Side-chain substitutions in a minibinder against a RuvB winged helix domain

The surface covered by the binder consisted of several helical turns and neighbouring loops, rich in lysine and arginine and including a methionine. It belonged to a RuvB C-terminal winged helix domain-containing protein from Thermoprotei.

Target sequence: MPCRRSNPLDETGKAILKALNELNKPAGCKEIAEKAGLETRKVMGKIRSLLNNGFIERPEKGRYIITEKGRQAVA

Starting sequence of the 85-residue minibinder: SIERLFERKFREFMREARGMSKKEAREEFEEMAYSVAEDVIDLHAKENPGKESEAEFERDASDLAKEVEDLEKEAEKEFEAYFNN

Predicted complex (target, then binder):
């Protein structure tokens, strides 16, 4: 049976990227969640997938910023 | 344990919060809780390398963040008592 893999660009992932693109600065999960209209725990759950696939970076603990790859994904 | 880690960080926070305004302290309290959740999720990934699909990991990470959120709500009672008394 085929295994279903997470899609970093599902609705949650896209909402996070759009929120970060609009913020255009390093932001924490609470701020991202408020901007995206998501629960903070959902943002925290998705963040690792976005990091691993290069859509965001973690310039310091607790702060995230969108990469150029991320901006192109939601352009 | 998550409870033990959170309690340790909360006690450190309460010691450092002396002399802060309630507004400053609330911001730092929330940052402490998010930092604990991030540490717990990072530890889970480190302890279980390659043992979960990305979808399973995302679900587990969300559940771990929820556990920390519940501990934060319980600690909120003590935080409020300190700054409102």
């Amino acid at each position: 049976m085929p295994c279903r893999r997470s899609n970093p660009l599902d609705e949650t992932g896209k909402a996070i990227l759009k929120a970060l693109n609009e913020l255009n600065k390093p932001a924490g999960c609470k701020e991202i969640a408020e901007k995206a209209g998501l629960e903070t725990r959902k943002v925290m759950g998705k963040i690792r997938s976005l990091l691993n696939n290069g859509f965001i970076e973690r310039p310091e603990k607790g702060r995230y910023i969108i990469t150029e790859k991320g901006r192109q994904a939601v352009a | 344990s998550i409870e033990r880690l959170f309690e340790r960080k909360f006690r450190e926070f309460m010691r450092e919060a002396r002399g802060m305004s309630k507004k400053e302290a609330r911001e730092e309290f929330e940052e402490m809780a998010y930092s604990v959740a991030e540490d717990v999720i990072d530890l889970h990934a480190k302890e279980n390398p390659g043992k979960e699909s990305e979808a399973e990991f995302e679900r587990d990470a969300s559940d771990l963040a929820k556990e920390v959120e519940d501990l934060e709500k319980e600690a909120e009672k003590e935080f409020e008592a300190y700054f409102n008394n």

All structures and changes in binding were computational predictions, and none was measured. Each trial was made on the best design so far and compared with it.

Trial 1. The binder carrying Glu30Asp roughly matched the starting design in predicted binding. Neither could be placed reliably on the target, so no contacts could be assigned to either acid at this position in the binder's second helix. The starting design was retained.

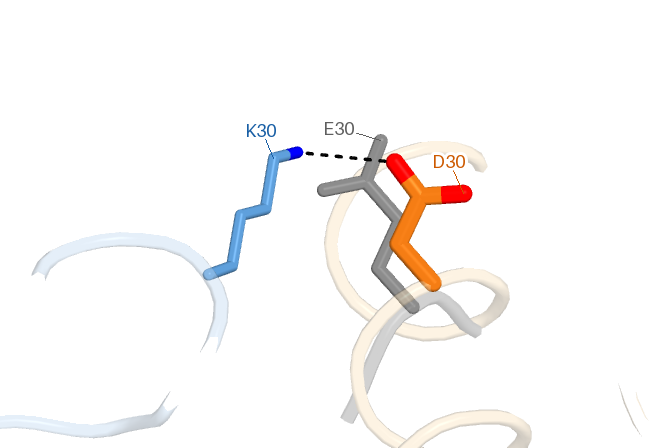
Binder substitution Glu30Asp near target Lys30, with the old side chain in gray, the new one in orange and the target residue in blue. Here and below, any dashes link polar atoms that lie close in one sampled model; the text counts only contacts that most of the models share.

Trial 2. For the Ala65Val variant, the predicted strength of binding grew. The binder now took up a defined position, with Val65 of its third helix resting against target Arg41 and Met44. Valine's two extra methyl groups plausibly reached nonpolar surface offered by the methionine and the arginine's hydrocarbon stem. This became the best design so far.

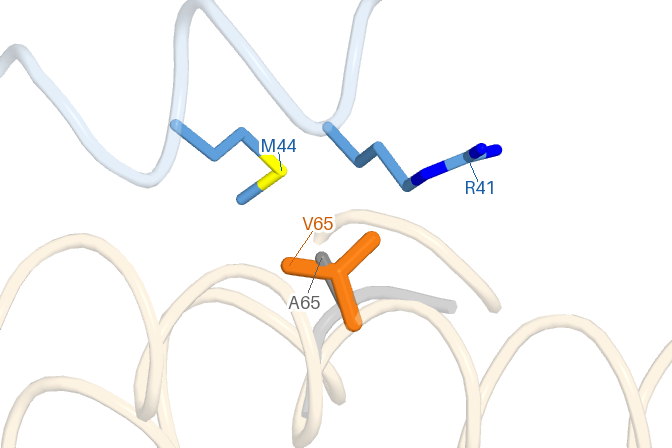
Ala65Val with target Arg41 and Met44.

Trial 3. Tyr34Ser was predicted to leave the binder far less able to bind, and was discarded. Tyr34, in the binder's second helix, had lain against target Thr40 and Met44, whereas the variant had no dependable placement. Serine was probably too small to replace the ring's broad contact surface.

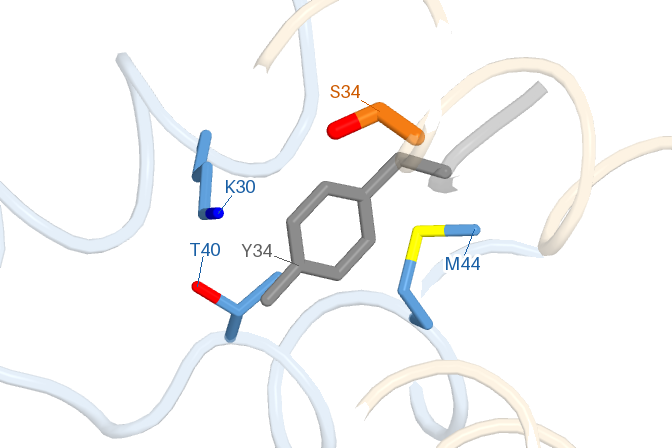
Tyr34Ser with target Lys30, Thr40 and Met44.

Trial 4. The binder carrying Asp39Tyr fell far short of the best design so far in modelled binding. Asp39 of the binder's second helix had formed a salt bridge with target Lys61, and with tyrosine the binding arrangement became uncertain. Exchanging a complementary charge for a bulky neutral ring was the likely cost, and aspartate was kept.

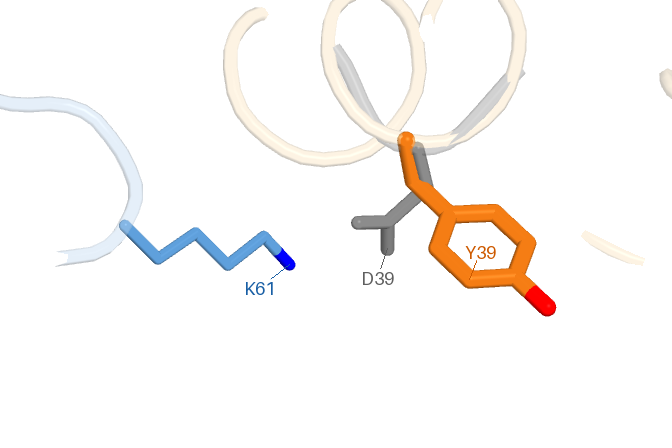
Asp39Tyr with target Lys61, the variant superimposed on the earlier design's pose.

Trial 5. For Tyr34Asn+Asp42Glu+Phe57Tyr, computed binding weakened sharply. Beforehand, binder Tyr34 had contacted target Thr40 and Met44, binder Asp42 had paired with target Arg58, and binder Phe57 had leaned against target Arg48. The variant could not be positioned reliably and was dropped. Trial 3 made the loss of the Tyr34 ring a suspect, but the three effects were not separated.

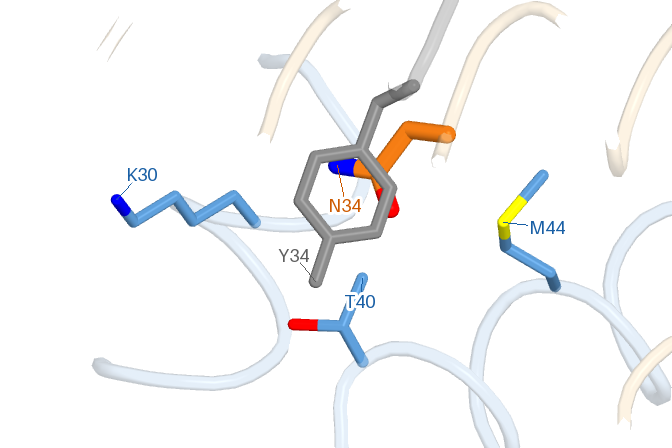
Tyr34Asn with target Lys30, Thr40 and Met44.

Trial 6. Ser35Tyr was expected to leave the binder less able to bind. The serine, in the second helix, had hydrogen-bonded to target Lys61, while the variant's contacts could not be established. Tyrosine also bears a hydroxyl, but perhaps held it too far out for that interaction. Serine stayed.

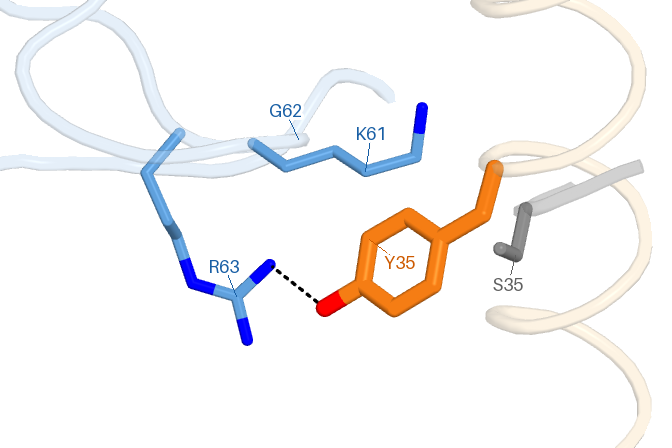
Ser35Tyr with target Lys61, Gly62 and Arg63.

Trial 7. The binder carrying Glu58Tyr about equalled the best design so far in predicted binding and was not adopted. Glu58, in the binder's third helix, had lain against target Gly45 and Lys46, forming a salt bridge with the latter and a hydrogen bond with Ser6, but sat near the like-charged Asp10. Tyrosine instead contacted target Ser6, Arg48 and Ser49 and hydrogen-bonded to Asn52. Elsewhere, binder Tyr34 reached target Lys30, and binder Ser35 and Glu38 gained interactions with target Lys61, while binder Glu54 lost its hydrogen bond to target Ser49. Gains and losses apparently cancelled.

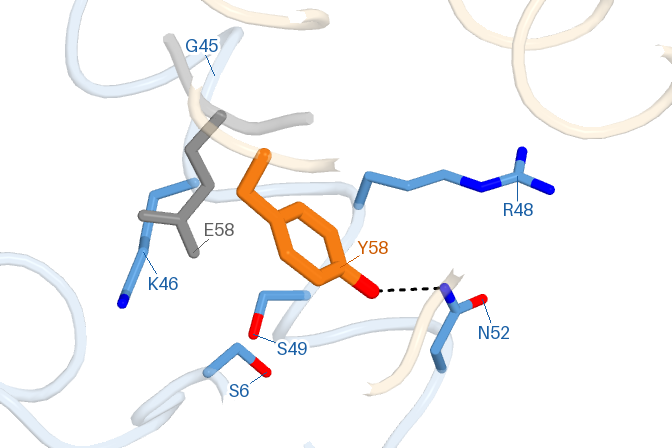
Glu58Tyr with target Ser6, Gly45, Lys46, Arg48, Ser49 and Asn52.

Trial 8. For Ile41Val+Asp42Thr+Glu54Asn, the modelled strength of binding shrank. The original side chains had supplied, respectively, nonpolar contact with target Met44, a salt bridge with Arg58 and a hydrogen bond with Ser49. The variant lacked a trustworthy placement and was set aside. Removing two acids opposite a basic surface may have contributed, although no single substitution could be blamed from this trial.

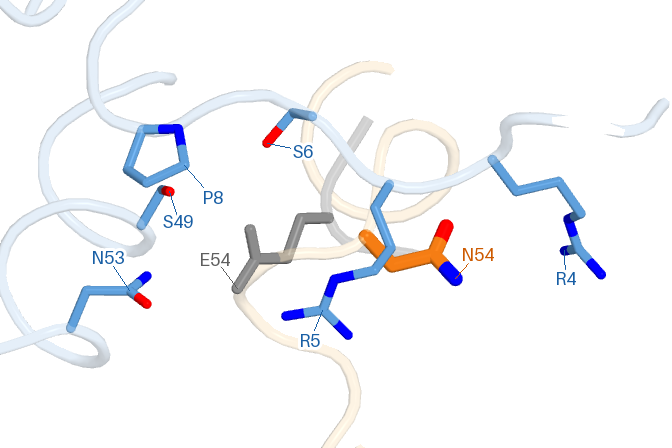
Glu54Asn with target Arg4, Arg5, Ser6, Pro8, Ser49 and Asn53.

Trial 9. Ile41Val alone was predicted to leave the binder less able to bind. Isoleucine had reached from the second helix to target Met44, and with valine the complex was poorly defined. The loss of just one carbon seemed to matter here and could account for some of the decline in trial 8. Isoleucine was retained.

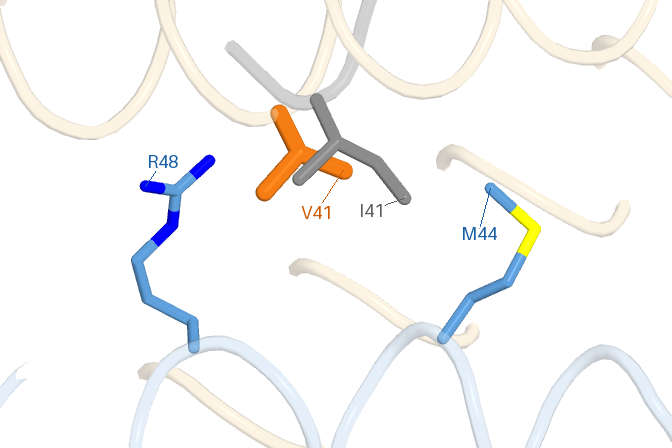
Ile41Val with target Met44 and Arg48.

Trial 10. The binder carrying Ser62Gln far outperformed the best design so far in computed binding. Serine, in the third helix, had only grazed target Arg41, whereas glutamine settled against target Lys42. The longer polar side chain presumably spanned a gap, although this contact alone did not explain so large a gain. Gln62 was carried forward with Val65.

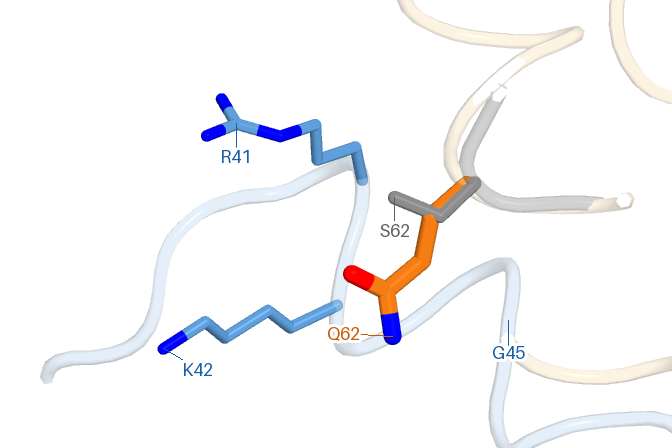
Ser62Gln with target Arg41, Lys42 and Gly45.

Trial 11. For Glu30Asp+Glu72Met+Glu80Asp, predicted binding strengthened, and all three substitutions were carried forward. Binder Asp30 preserved the glutamate's close contact and salt bridge with target Lys30. Positions 72 and 80, in the binder's third helix, had no persistent contact with the target before or after. The contacts therefore left the improvement unexplained, and Glu30Asp had been tested alone only in the starting design, where it made little difference.

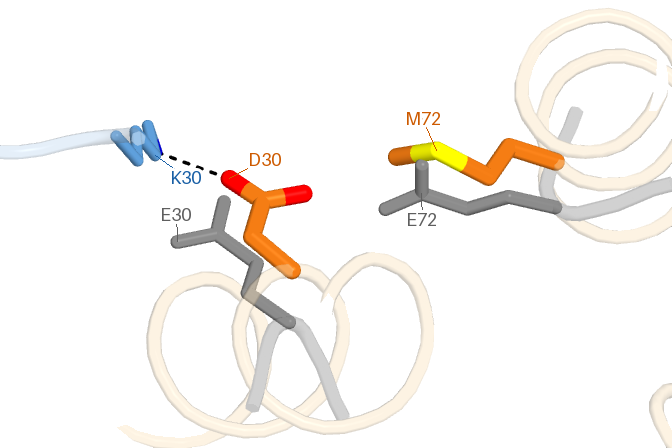
Glu30Asp+Glu72Met, shown with target Lys30.

Trial 12. Ala37Val was expected to leave the binder much less able to bind, and was rejected. Both side chains met target Met44 from the second helix, and binder Glu38 even gained contact with target Lys61. No lost contact accounted for the result. Possibly the branched valine crowded a space that suited only a methyl group.

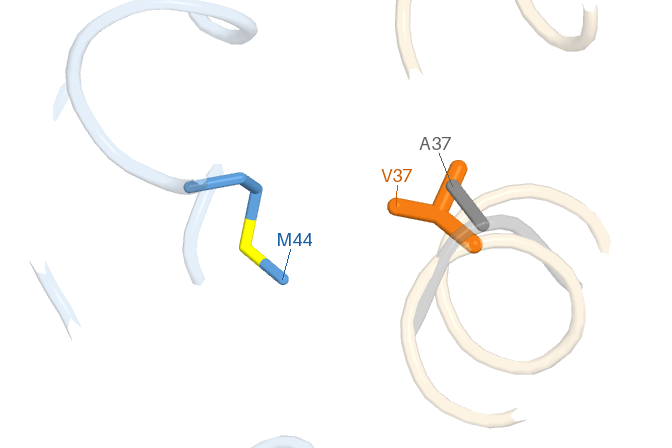
Ala37Val with target Met44.

Trial 13. The binder carrying Glu38Trp+Ala55Leu+Glu58Tyr greatly underperformed the best design so far in modelled binding. Binder Glu38 had contacted target Met44, formed a salt bridge with Arg58, and hydrogen-bonded to Tyr64 and the Gly62 backbone. Tryptophan lay against target Ile47, Leu51, Arg58 and Tyr64 without those polar bonds. Binder Leu55 kept alanine's contact with target Ser6 but exchanged that with Arg5 for a backbone hydrogen bond to Arg4. Binder Tyr58 stayed against target Gly45 and Lys46 without the glutamate's polar bonds. Elsewhere, binder Glu52 and Ser53 gained interactions, but binder Tyr34 and Ala37 parted from target Met44, and binder Asp42 from target Arg58. Disruption of the second helix's fit by tryptophan was a plausible but unproven cause, and the variant was discarded.

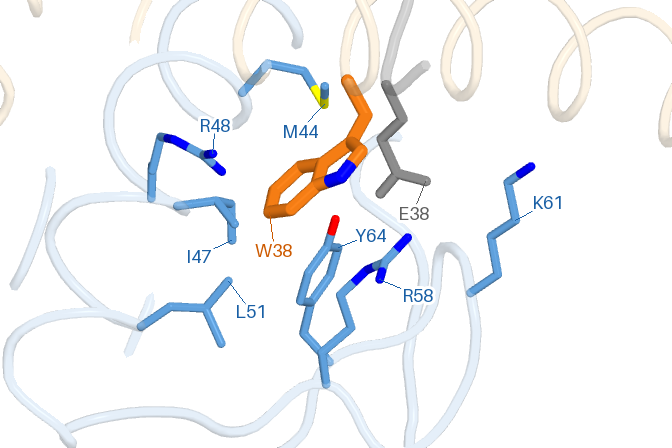
Glu38Trp with target Met44, Ile47, Arg48, Leu51, Arg58, Lys61 and Tyr64.

Trial 14. For Tyr34Glu, the computed strength of binding fell steeply. Glutamate still touched target Met44 and newly contacted Cys29, hydrogen-bonding to its backbone, but did not keep the contact with Thr40. Binder Asp30 no longer lay against target Lys30, while binder Gln62 gained contact with target Arg41. The new polar bond seemed a poor replacement for the aromatic ring, and tyrosine was kept.

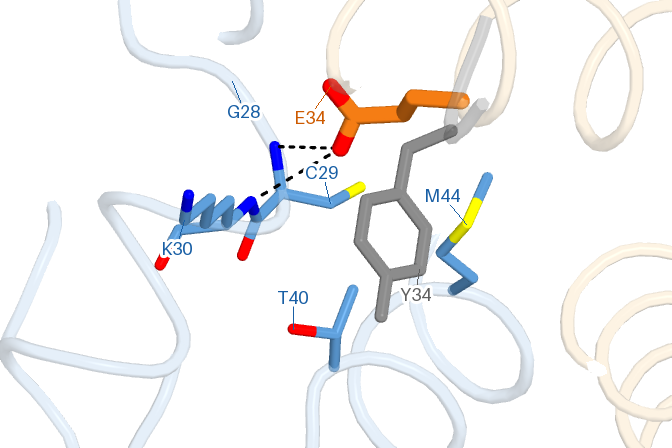
Tyr34Glu with target Gly28, Cys29, Lys30, Thr40 and Met44.

Trial 15. Glu31Leu+Tyr34Lys+Lys66Trp was predicted to leave the binder far less able to bind. Binder Glu31 had formed a salt bridge with target Arg63, binder Tyr34 had covered target Thr40 and Met44, and binder Lys66 had merely brushed target Arg41. The variant found no reliable orientation and was dropped. Losing an acid and the ring while placing lysine near a basic surface offered several possible causes, none isolated here.

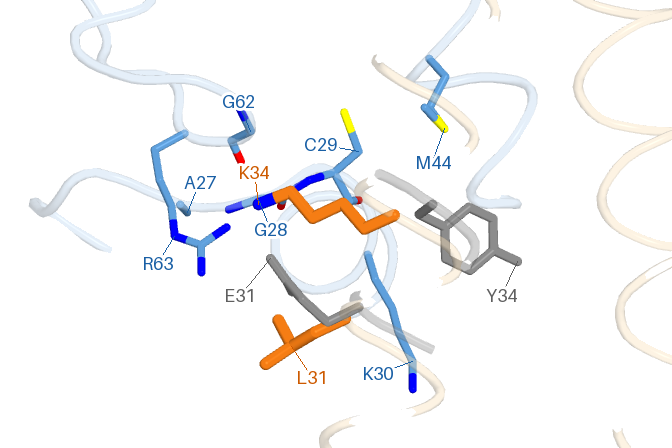
Glu31Leu+Tyr34Lys superimposed on the earlier design's pose, with target residues including Lys30, Met44 and Arg63.

Trial 16. The binder carrying Ala55His approximately matched the best design so far in predicted binding and did not replace it. Alanine, in the third helix, had touched target Arg5 and Ser6, whereas histidine touched only Ser6. This target loop apparently tolerated a larger neighbour without rewarding it.

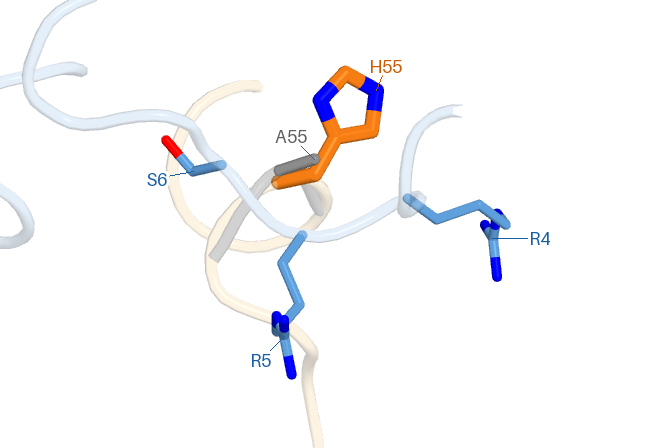
Ala55His with target Arg4, Arg5 and Ser6.

The best design overall came from trial 11 and carried Glu30Asp+Ser62Gln+Ala65Val+Glu72Met+Glu80Asp. Its interface was modelled with confidence, and its predicted binding far exceeded that of the starting design.

Final sequence: SIERLFERKFREFMREARGMSKKEAREEFDEMAYSVAEDVIDLHAKENPGKESEAEFERDAQDLVKEVEDLMKEAEKEFDAYFNN

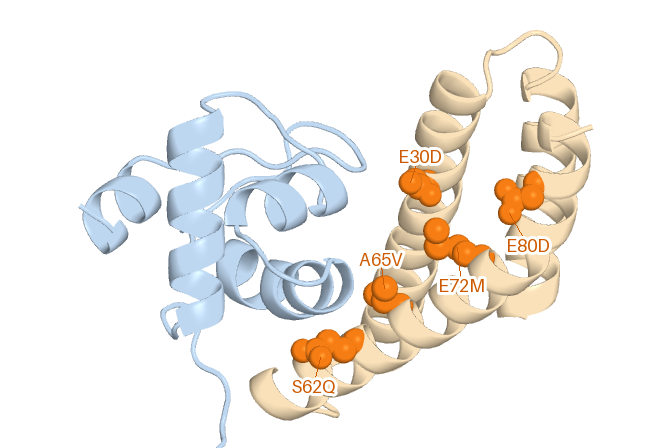
The final complex, with the target in pale blue, the binder in pale orange and side chains that differ from the start as orange spheres.

The predictions favored a binder whose second and third helices surrounded target Met44 with closely fitted side chains: an aromatic tyrosine at position 34, a small alanine at 37, isoleucine at 41 and valine at 65. Around these, binder Asp30, Glu31, Asp39, Glu58 and Glu69 paired with target Lys30, Arg63, Lys61, Lys46 and Arg41, respectively, and binder Glu38 and Asp42 shared target Arg58. Among these acids, the case for Asp39 was the most direct. The predictions also favored a small hydrogen-bonding residue at binder position 35 and, strongly, the longer glutamine at 62, while positions 55 and 58 each tolerated an aromatic replacement. They argued against removing the ring at 34, enlarging 37, shortening 41, or placing bulky rings at 35 and 39, where short polar side chains met target Lys61.